# Designing a nanobody against a RidA family protein

The target is a RidA family protein from Halobacteria.

Target sequence: MRQIETSEVAPSSAPLSQAIVEGDLVFASGQIPREPDGTIITGDIKEQTAQVMENLSSILEESGSSLDNVIKSTVFLTDTEHFDGFNDMYAKYMNEPYPARSAFIVASLARTEIDVEVEVIAKIDE

Starting nanobody, numbered sequentially along the chain: QVQLVESGGGLVQAGGSLRLSCAASGYTSSRLMIGWFRQAPGKEREGVAAMTYSGHLILYADSVKGRFTISRDKGKNTVYLQMDSLKPEDTATYYCAAGDVADDSGKDAQWGQGTQVTVSS

Computed backbone of the complex, before any changes:
């Protein structure tokens, strides 16, 4: 089991790894719309989603993977009104065939000023 | 705000190649979308190619896929457009532009001055 860390994603003081590699699978921690310097993006859902996808891409590339190798996405949103904007920006970053996906509406995320979090499982393609 | 300076335009025969450069300075973020638009006389300005500053998202217009490549040098604040297999219909003024990837309208985009590309038959 190998821990992944990249400076392209803000460090966390919480007891988590940015990702764990086990075998040919990458388990990425849920990403929030936080820039590498720690700044939280609180704009509309498309802006927040873009930062989340940038963070995931950085983590996956450090892991020897990519967004093209994602097999499962789990999406947390704070309101159903965000689905259309989320999907629009998510689709810009992802390519067909799309990964399997679950999407949920939650009462709150760990930061109340944000509206989206995404975690992914990806494969390392040899 | 980001400042943009384009270079690399010129006259080239059909089938030839050119590389455009766009030097960016000022504020940048991983979500900053830097790209190229073009405008031929009497036509509307159209998107050609764009990428996020991170390089994680790259987009091309259908008319240039397979012929044009956008890239950046991580050691420099410069975005490049490699234009291969040029056709007379690629003749236009090419503008470098930058804006947030979430800005669908482009209303807050910053624009360069433009560089002329002329493809002779």
């Amino acid at each position: 089991m190998r821990q992944i860390e990249t400076s392209e994603v803000a460090p966390s003081s919480a007891p988590l790894s940015q990702a764990i590699v086990e075998g040919d699978l990458v388990f990425a921690s849920g990403q929030i719309p936080r820039e590498p310097d720690g700044t939280i993006i609180t704009g509309d859902i498309k802006e927040q989603t873009a930062q989340v996808m940038e963070n995931l891409s950085s983590i996956l590339e450090e892991s020897g993977s990519s967004l093209d190798n994602v097999i499962k996405s789990t999406v947390f949103l704070t309101d159903t009104e965000h689905f259309d904007g989320f999907n629009d920006m998510y689709a810009k970053y992802m390519n067909e065939p799309y990964p399997a996906r679950s999407a949920f509406i939650v009462a709150s995320l760990a930061r109340t000023e944000i509206d989206v979090e995404v975690e992914v499982i990806a494969k390392i393609d040899e | 705000q980001v400042q943009l300076v384009e270079s690399g335009g010129g006259l080239v025969q059909a089938g030839g190649s050119l590389r455009l450069s766009c030097a960016a300075s000022g504020y940048t973020s991983s979500r900053l979308m830097i790209g190229w638009f073009r405008q031929a006389p009497g036509k509307e300005r159209e998107g050609v190619a764009a990428m996020t500053y991170s390089g994680h998202l790259i987009l091309y217009a259908d008319s240039v896929k397979g012929r044009f490549t956008i890239s950046r040098d991580k050691g420099k604040n410069t975005v490049y457009l490699q234009m291969d297999s040029l056709k007379p219909e690629d003749t236009a003024t090419y503008y470098c532009a930058a804006g947030d990837v979430a800005d669908d309208s482009g209303k807050d985009a910053q624009w360069g001055q433009g560089t002329q590309v002329t493809v002779s038959s």

All structures and binding outcomes here are computed predictions, and none has been measured in an experiment.

## Round 1: Ser30Glu

Swapped into the starting design, Ser30Glu does not appreciably alter predicted binding. In the binder's CDR1 loop, Ser30 only grazes target Gln51 and Glu54. Glutamate rests against target Pro36 and Glu54, but brings its negative charge near Glu8 and Glu54, so repulsion may cancel the added packing. Binder His56 also loses a hydrogen bond to target Ser57. The starting design remains the current lead.

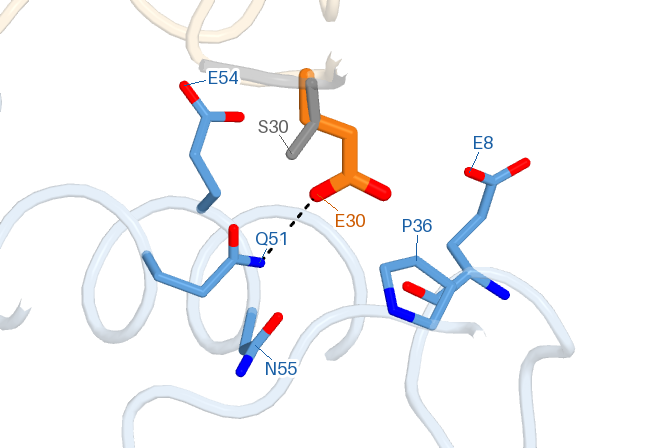
Ser30Glu beside target Glu8, Pro36, Gln51 and Glu54, with the old side chain gray, the new one orange and target residues blue. Only one of the repeated predictions is pictured each time, with dashes for its possible hydrogen bonds; the text counts only contacts that most of the models share.

## Round 2: Arg31Tyr + Ala102Gly

Relative to the current lead, Arg31Tyr + Ala102Gly is predicted to strongly disfavor complex formation. Binder Arg31 forms salt bridges with target Glu35 and Glu47, hydrogen-bonds to Gln51 and lies against Ile41 and Ala50. Ala102, in CDR3, sits against target Lys46 and Glu47. Tyrosine gives up the charge and glycine the methyl group, and either loss could explain why the variant has no reliable placement.

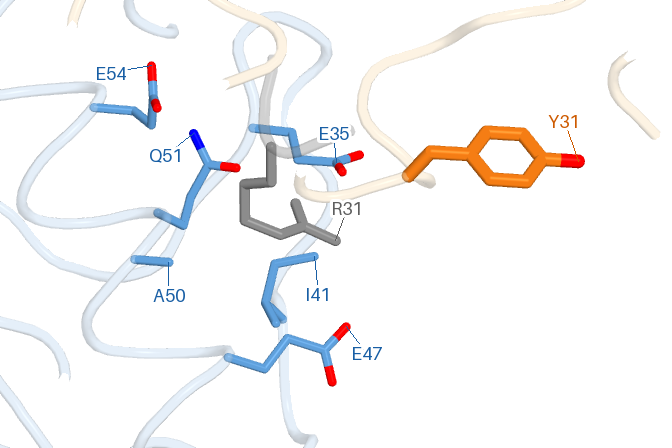
Arg31Tyr, laid onto the earlier design's pose, near target Glu35, Ile41, Glu47 and Gln51.

## Round 3: Tyr27Thr + Ser29Thr + Arg31Ser

It would seem that Tyr27Thr + Ser29Thr + Arg31Ser leaves predicted affinity far lower. No convincing complex emerges. Binder Tyr27 and Ser29 only brush target Glu35, so the loss of Arg31 and its salt bridges is the likeliest cause, though the three replacements are not tested separately.

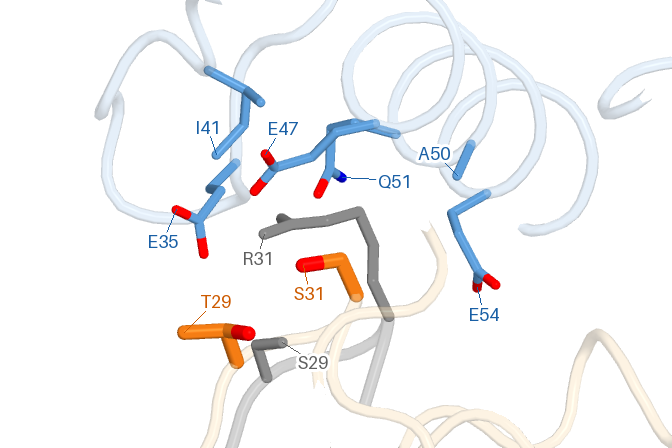
Arg31Ser and Ser29Thr with target Glu35, Ile41, Glu47 and Gln51.

## Round 4: Ser30Leu + Leu57Trp + Val101Phe

Modelled engagement of the target by the Ser30Leu + Leu57Trp + Val101Phe variant wanes sharply. In the current lead, Leu57 of CDR2 leans on target Lys92 and Tyr93, and Val101 of CDR3 on target Met89. All three replacements add bulk, which may overcrowd the interface, but the variant's position is too uncertain to locate a clash.

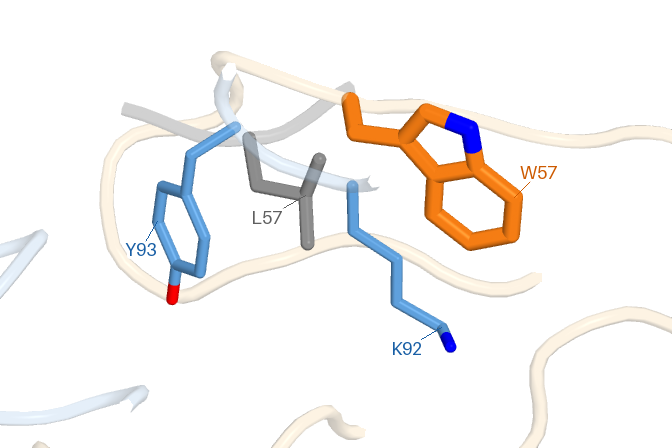
Leu57Trp beside target Lys92 and Tyr93.

## Round 5: Arg31Ile + Ala102Val

The model says Arg31Ile + Ala102Val greatly weakens the interface. It finds no dependable binding arrangement. Isoleucine offers hydrocarbon surface but cannot pair with target Glu35 and Glu47, while valine adds a branch beside target Lys46 and Glu47. Both may contribute.

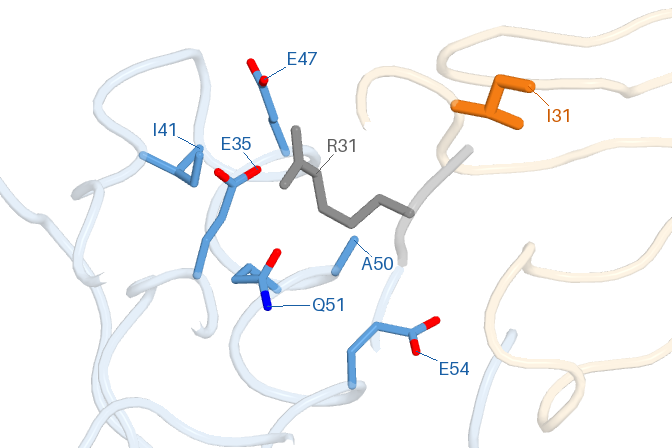
Arg31Ile, laid onto the earlier design's pose, near target Glu35, Ile41, Glu47 and Ala50.

## Round 6: Tyr27Phe + Ser30Ile

Introduced into the current lead, Tyr27Phe + Ser30Ile makes little difference to predicted binding. Binder position 27 loses its faint contact with target Glu35, while Ile30 settles against target Glu54. These changes may be minor or may offset each other, and neither is kept.

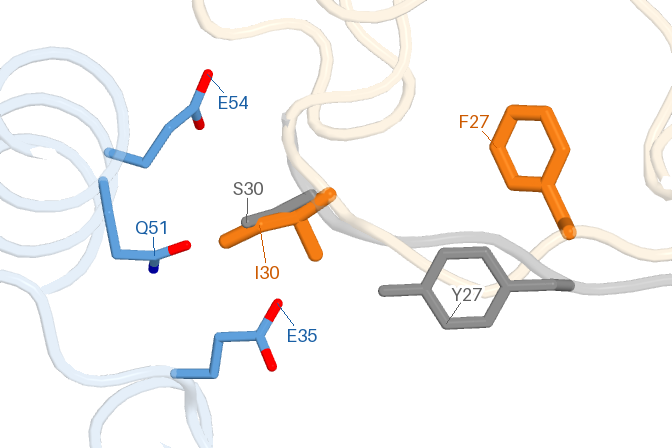
Ser30Ile and Tyr27Phe with target Glu35, Gln51 and Glu54.

## Round 7: Thr52Asn

Compared with the current lead, Thr52Asn seems to leave modelled complex formation unaffected. Both side chains at this CDR2 position hydrogen-bond to target Glu54, suggesting that an amide can stand in for the hydroxyl. Elsewhere, binder Ser30 gains a hydrogen bond to target Gln51, and binder His56 loses one to target Ser57. Thr52 stays.

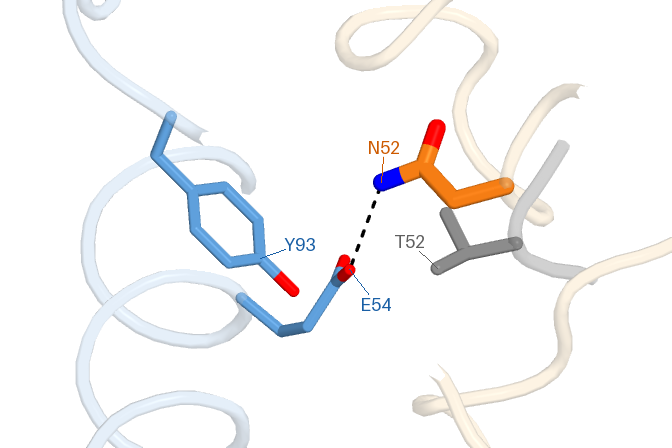
Thr52Asn with target Glu54 and Tyr93.

## Round 8: Asp100Ser

Asp100Ser appears to leave predicted affinity higher. In CDR3, Asp100 holds a negative charge close to target Glu47. Serine is neutral, and its hydroxyl hydrogen-bonds to that same glutamate, so the gain probably comes from turning a repulsion into an attraction. This variant becomes the current lead.

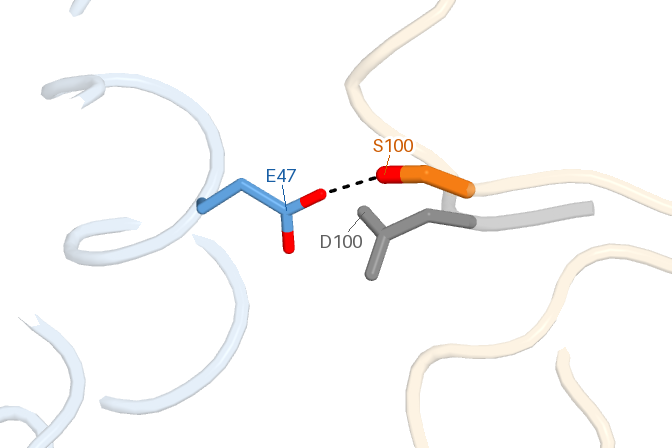
Asp100Ser beside target Glu47.

## Round 9: Arg31Asp + Leu57Gln + Ser100Gly

With Arg31Asp + Leu57Gln + Ser100Gly, computed engagement of the target falls steeply. The binder cannot be placed with confidence, and each replacement is a plausible cause. Asp31 would face target Glu35 and Glu47 with a like charge, Gln57 makes a hydrophobic contact polar, and Gly100 removes the hydroxyl that bonds to target Glu47.

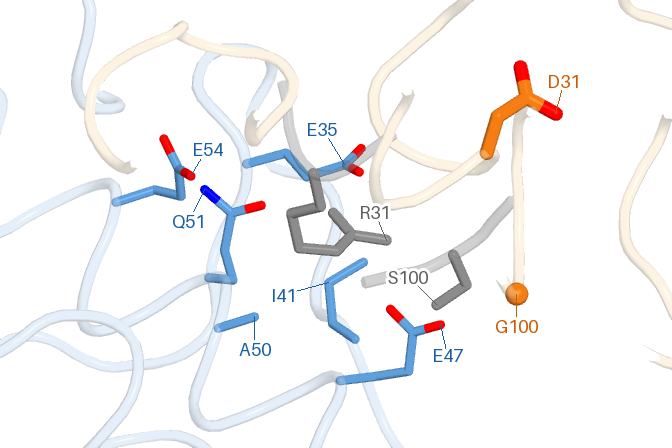
Arg31Asp and Ser100Gly, laid onto the earlier design's pose, near target Glu35, Glu47 and Gln51.

## Round 10: Arg31Gln + Ala102Lys

According to the model, Arg31Gln + Ala102Lys weakens the interface. Binder Gln31 keeps the hydrogen bond to target Gln51 but forfeits both salt bridges. Lys102 lies along target Asp44, Lys46 and Glu47 without forming one, and binder Asp104 loses its own to target Lys46. The added packing, including binder Val101 against target Ala50, apparently cannot make up for the lost charge pairs.

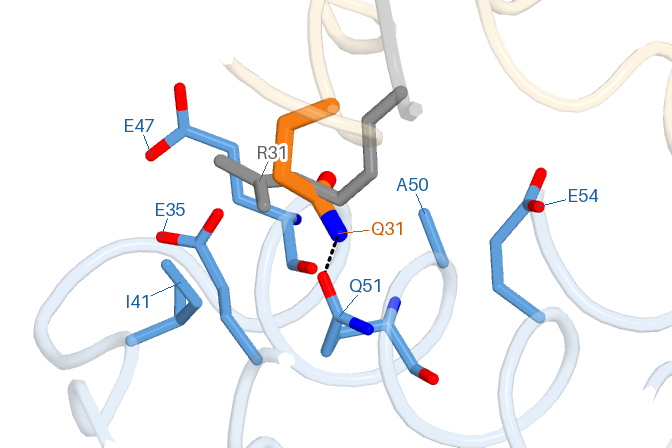
Arg31Gln with target Glu35, Ile41, Glu47 and Gln51.

## Round 11: Ser100Glu + Val101Trp + Ala102Lys

Swapped into the current lead, Ser100Glu + Val101Trp + Ala102Lys severely impairs predicted binding. There is no trustworthy complex to inspect. Glutamate may restore the repulsion with target Glu47, while tryptophan and lysine may be too large where CDR3 meets target Met89 and Lys46.

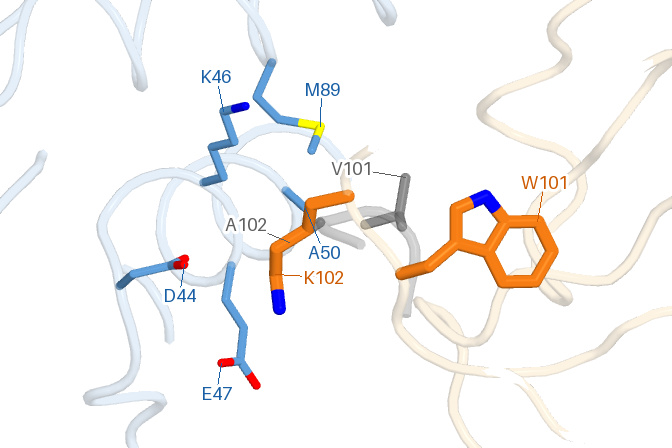
Ala102Lys and Val101Trp with target Asp44, Lys46, Glu47, Ala50 and Met89.

## Round 12: His56Tyr

Relative to the current lead, His56Tyr is expected to disfavor complex formation heavily. In CDR2, His56 nestles against target Glu54 and Ser57 and hydrogen-bonds to Ser57 and Ser58 on the same helix. This replacement alone leaves the binder without a well-defined position. Tyrosine is also aromatic, but its longer side chain probably cannot reproduce the bonding geometry of histidine's ring nitrogens.

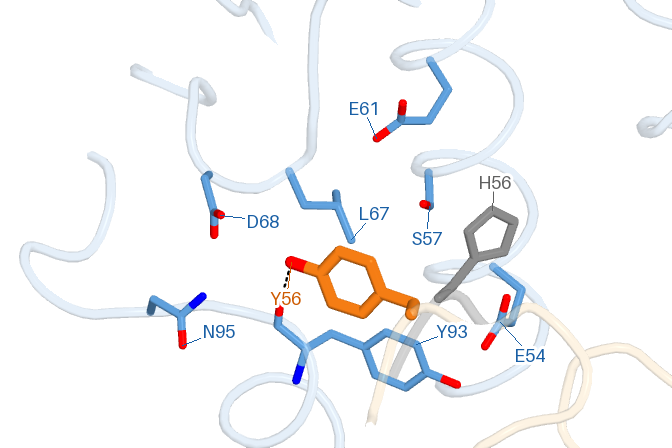
His56Tyr with target residues including Glu54, Ser57, Glu61 and Tyr93.

## Round 13: Leu57Ala

It would seem that Leu57Ala leaves computed affinity much lower. Alanine removes most of the side chain that rests on target Lys92 and Tyr93, and no reliable complex results. Leucine likely supplies important hydrophobic contact with the lysine's carbon chain and the tyrosine ring. Replacing it may therefore have contributed in rounds 4 and 9 too.

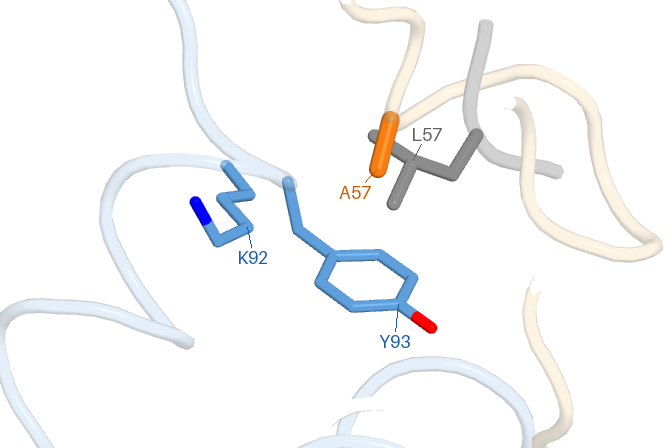
Leu57Ala beside target Lys92 and Tyr93.

## Round 14: Ser29Tyr + Ser30Ala + Val101Ile

Predicted engagement of the target by the Ser29Tyr + Ser30Ala + Val101Ile variant intensifies. Ile101, one carbon larger than valine, reaches target Tyr93 as well as Met89. Ala30 rests on target Glu54, while Tyr29, like the serine before it, only skims target Glu35.

Nearby, binder Arg31 gains contact with target Glu54, and binder His56 trades a hydrogen bond to target Ser58 for one to Glu54, now packing against Ser58. Binder Asp104 loses a salt bridge to target Lys92. Closer packing is a reasonable explanation, but no single replacement can take the credit. All three are carried forward.

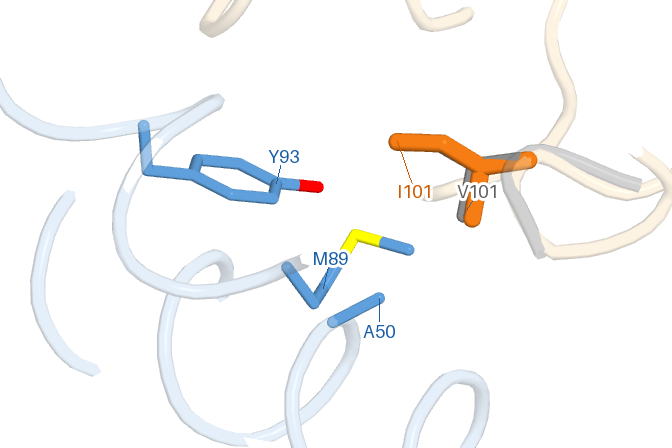
Val101Ile with target Ala50, Met89 and Tyr93.

## Round 15: Ala102Leu

The model says Ala102Leu weakens the interface. Whereas alanine fits against target Lys46 and Glu47, leucine makes no lasting contact. Binder Arg31 gains packing with target Glu47, but binder Ile101 loses target Tyr93, and Asp104 its salt bridge to target Lys46. The larger side chain probably pushes CDR3 out of its seat. Ala102 stays.

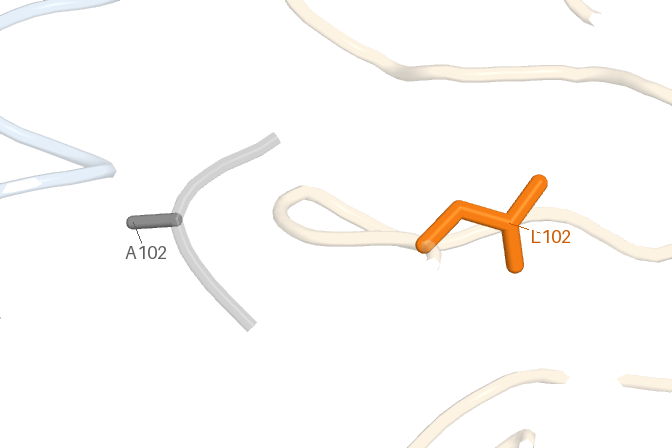
Ala102Leu, with the old binder laid onto the new pose.

## Round 16: Ala30Gln + Tyr53Phe

Placed in the current lead, Ala30Gln + Tyr53Phe boosts predicted binding. Gln30 keeps the contact with target Glu54, adds Pro36, and hydrogen-bonds to Gln51 and to both the backbone and side chain of Glu8. Its neutral amide has the reach of round 1's glutamate without the repulsion.

Neither residue at CDR2 position 53 touches the target consistently, so glutamine is the likelier contributor, though it is not tested alone. Binder Asp104 also now lies near the like charge of target Asp88. Both replacements join the current lead.

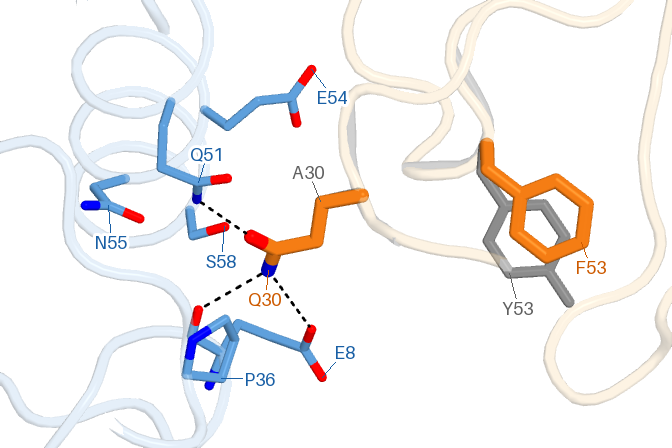
Ala30Gln and Tyr53Phe with target Glu8, Pro36, Gln51 and Glu54.

## Round 17: Leu57Val + Ser100Gly + Asp104His

Against the current lead, Leu57Val + Ser100Gly + Asp104His seems to strongly disfavor modelled complex formation. Val57 still meets target Lys92 and Tyr93, but Gly100 hardly reaches target Glu47, and His104 gives up the salt bridge to target Lys46. The binder shifts, bringing its Leu32, Thr52 and Phe53 against target Ala50, Glu54 and Glu8, respectively, while its Gln30 loses its hydrogen bonds. The new packing appears to be a poor exchange for the polar contacts.

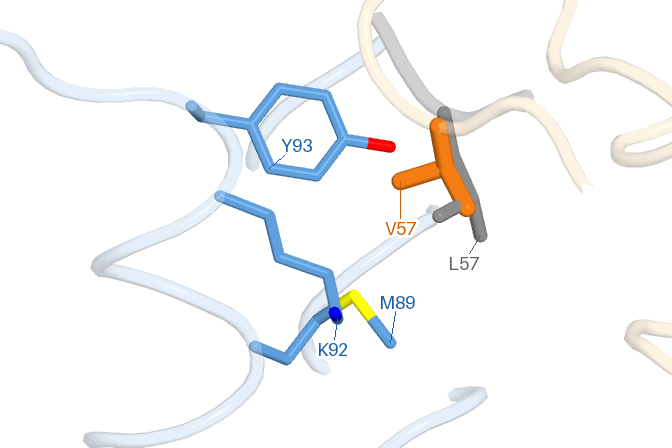
Leu57Val, with the old binder laid onto the new pose, near target Met89, Lys92 and Tyr93.

## Round 18: Gln30Lys + Ala102Val

Gln30Lys + Ala102Val appears to leave predicted affinity far lower. Lys30 forms a salt bridge with target Glu8 and still touches Pro36, but lacks glutamine's network of hydrogen bonds. Val102 keeps alanine's contacts, yet binder Asp104 parts from target Lys46 and Asp88, and binder Arg31 from target Glu54. Either replacement could be responsible, and neither is kept.

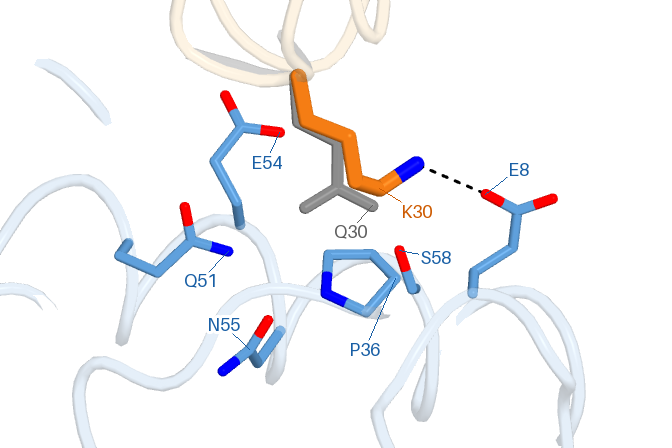
Gln30Lys with target Glu8, Pro36, Gln51 and Glu54.

## The final design

The best design is that of round 16, carrying Ser29Tyr + Ser30Gln + Tyr53Phe + Asp100Ser + Val101Ile. It is predicted to bind far better than the starting nanobody, with moderate confidence in the modelled interface.

Final sequence: QVQLVESGGGLVQAGGSLRLSCAASGYTYQRLMIGWFRQAPGKEREGVAAMTFSGHLILYADSVKGRFTISRDKGKNTVYLQMDSLKPEDTATYYCAAGSIADDSGKDAQWGQGTQVTVSS

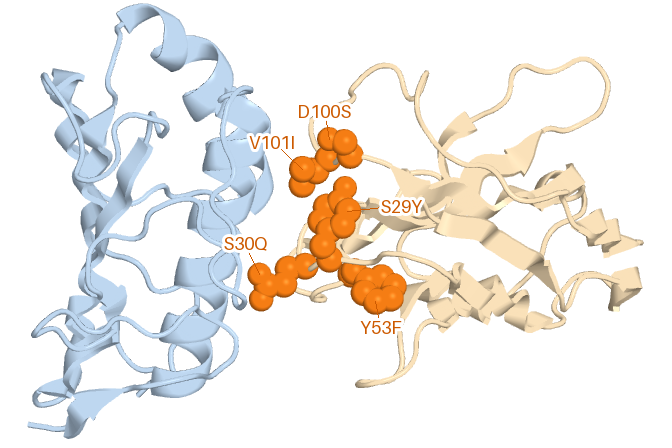
The whole final complex, with the target pale blue, the binder pale orange and side chains that differ from the start as orange spheres.

## What this target wants from a binder

On this largely helical, glutamate-rich surface, the predictions favor hydrogen-bond donors and closely sized side chains. In CDR1, they favor Arg31 between target Glu35 and Glu47. Every variant lacking it fares worse, though each carries other replacements. Position 30 tolerates several residues, and does best as glutamine reaching target Glu8 and Gln51.

In CDR2, they favor keeping His56 against the target helix and Leu57 against target Lys92 and Tyr93, since His56Tyr and Leu57Ala are each very costly alone. Binder Thr52 and Ser54 supply hydrogen bonds to target Glu54, and asparagine serves about as well at 52.

In CDR3, they favor a small neutral donor at 100, a medium aliphatic residue such as isoleucine at 101, alanine at 102, and Asp104 paired with target Lys46. They argue against an acid facing target Glu47, extra bulk at 102 and, on the weaker evidence of combined replacements, large aromatics at 57 or 101.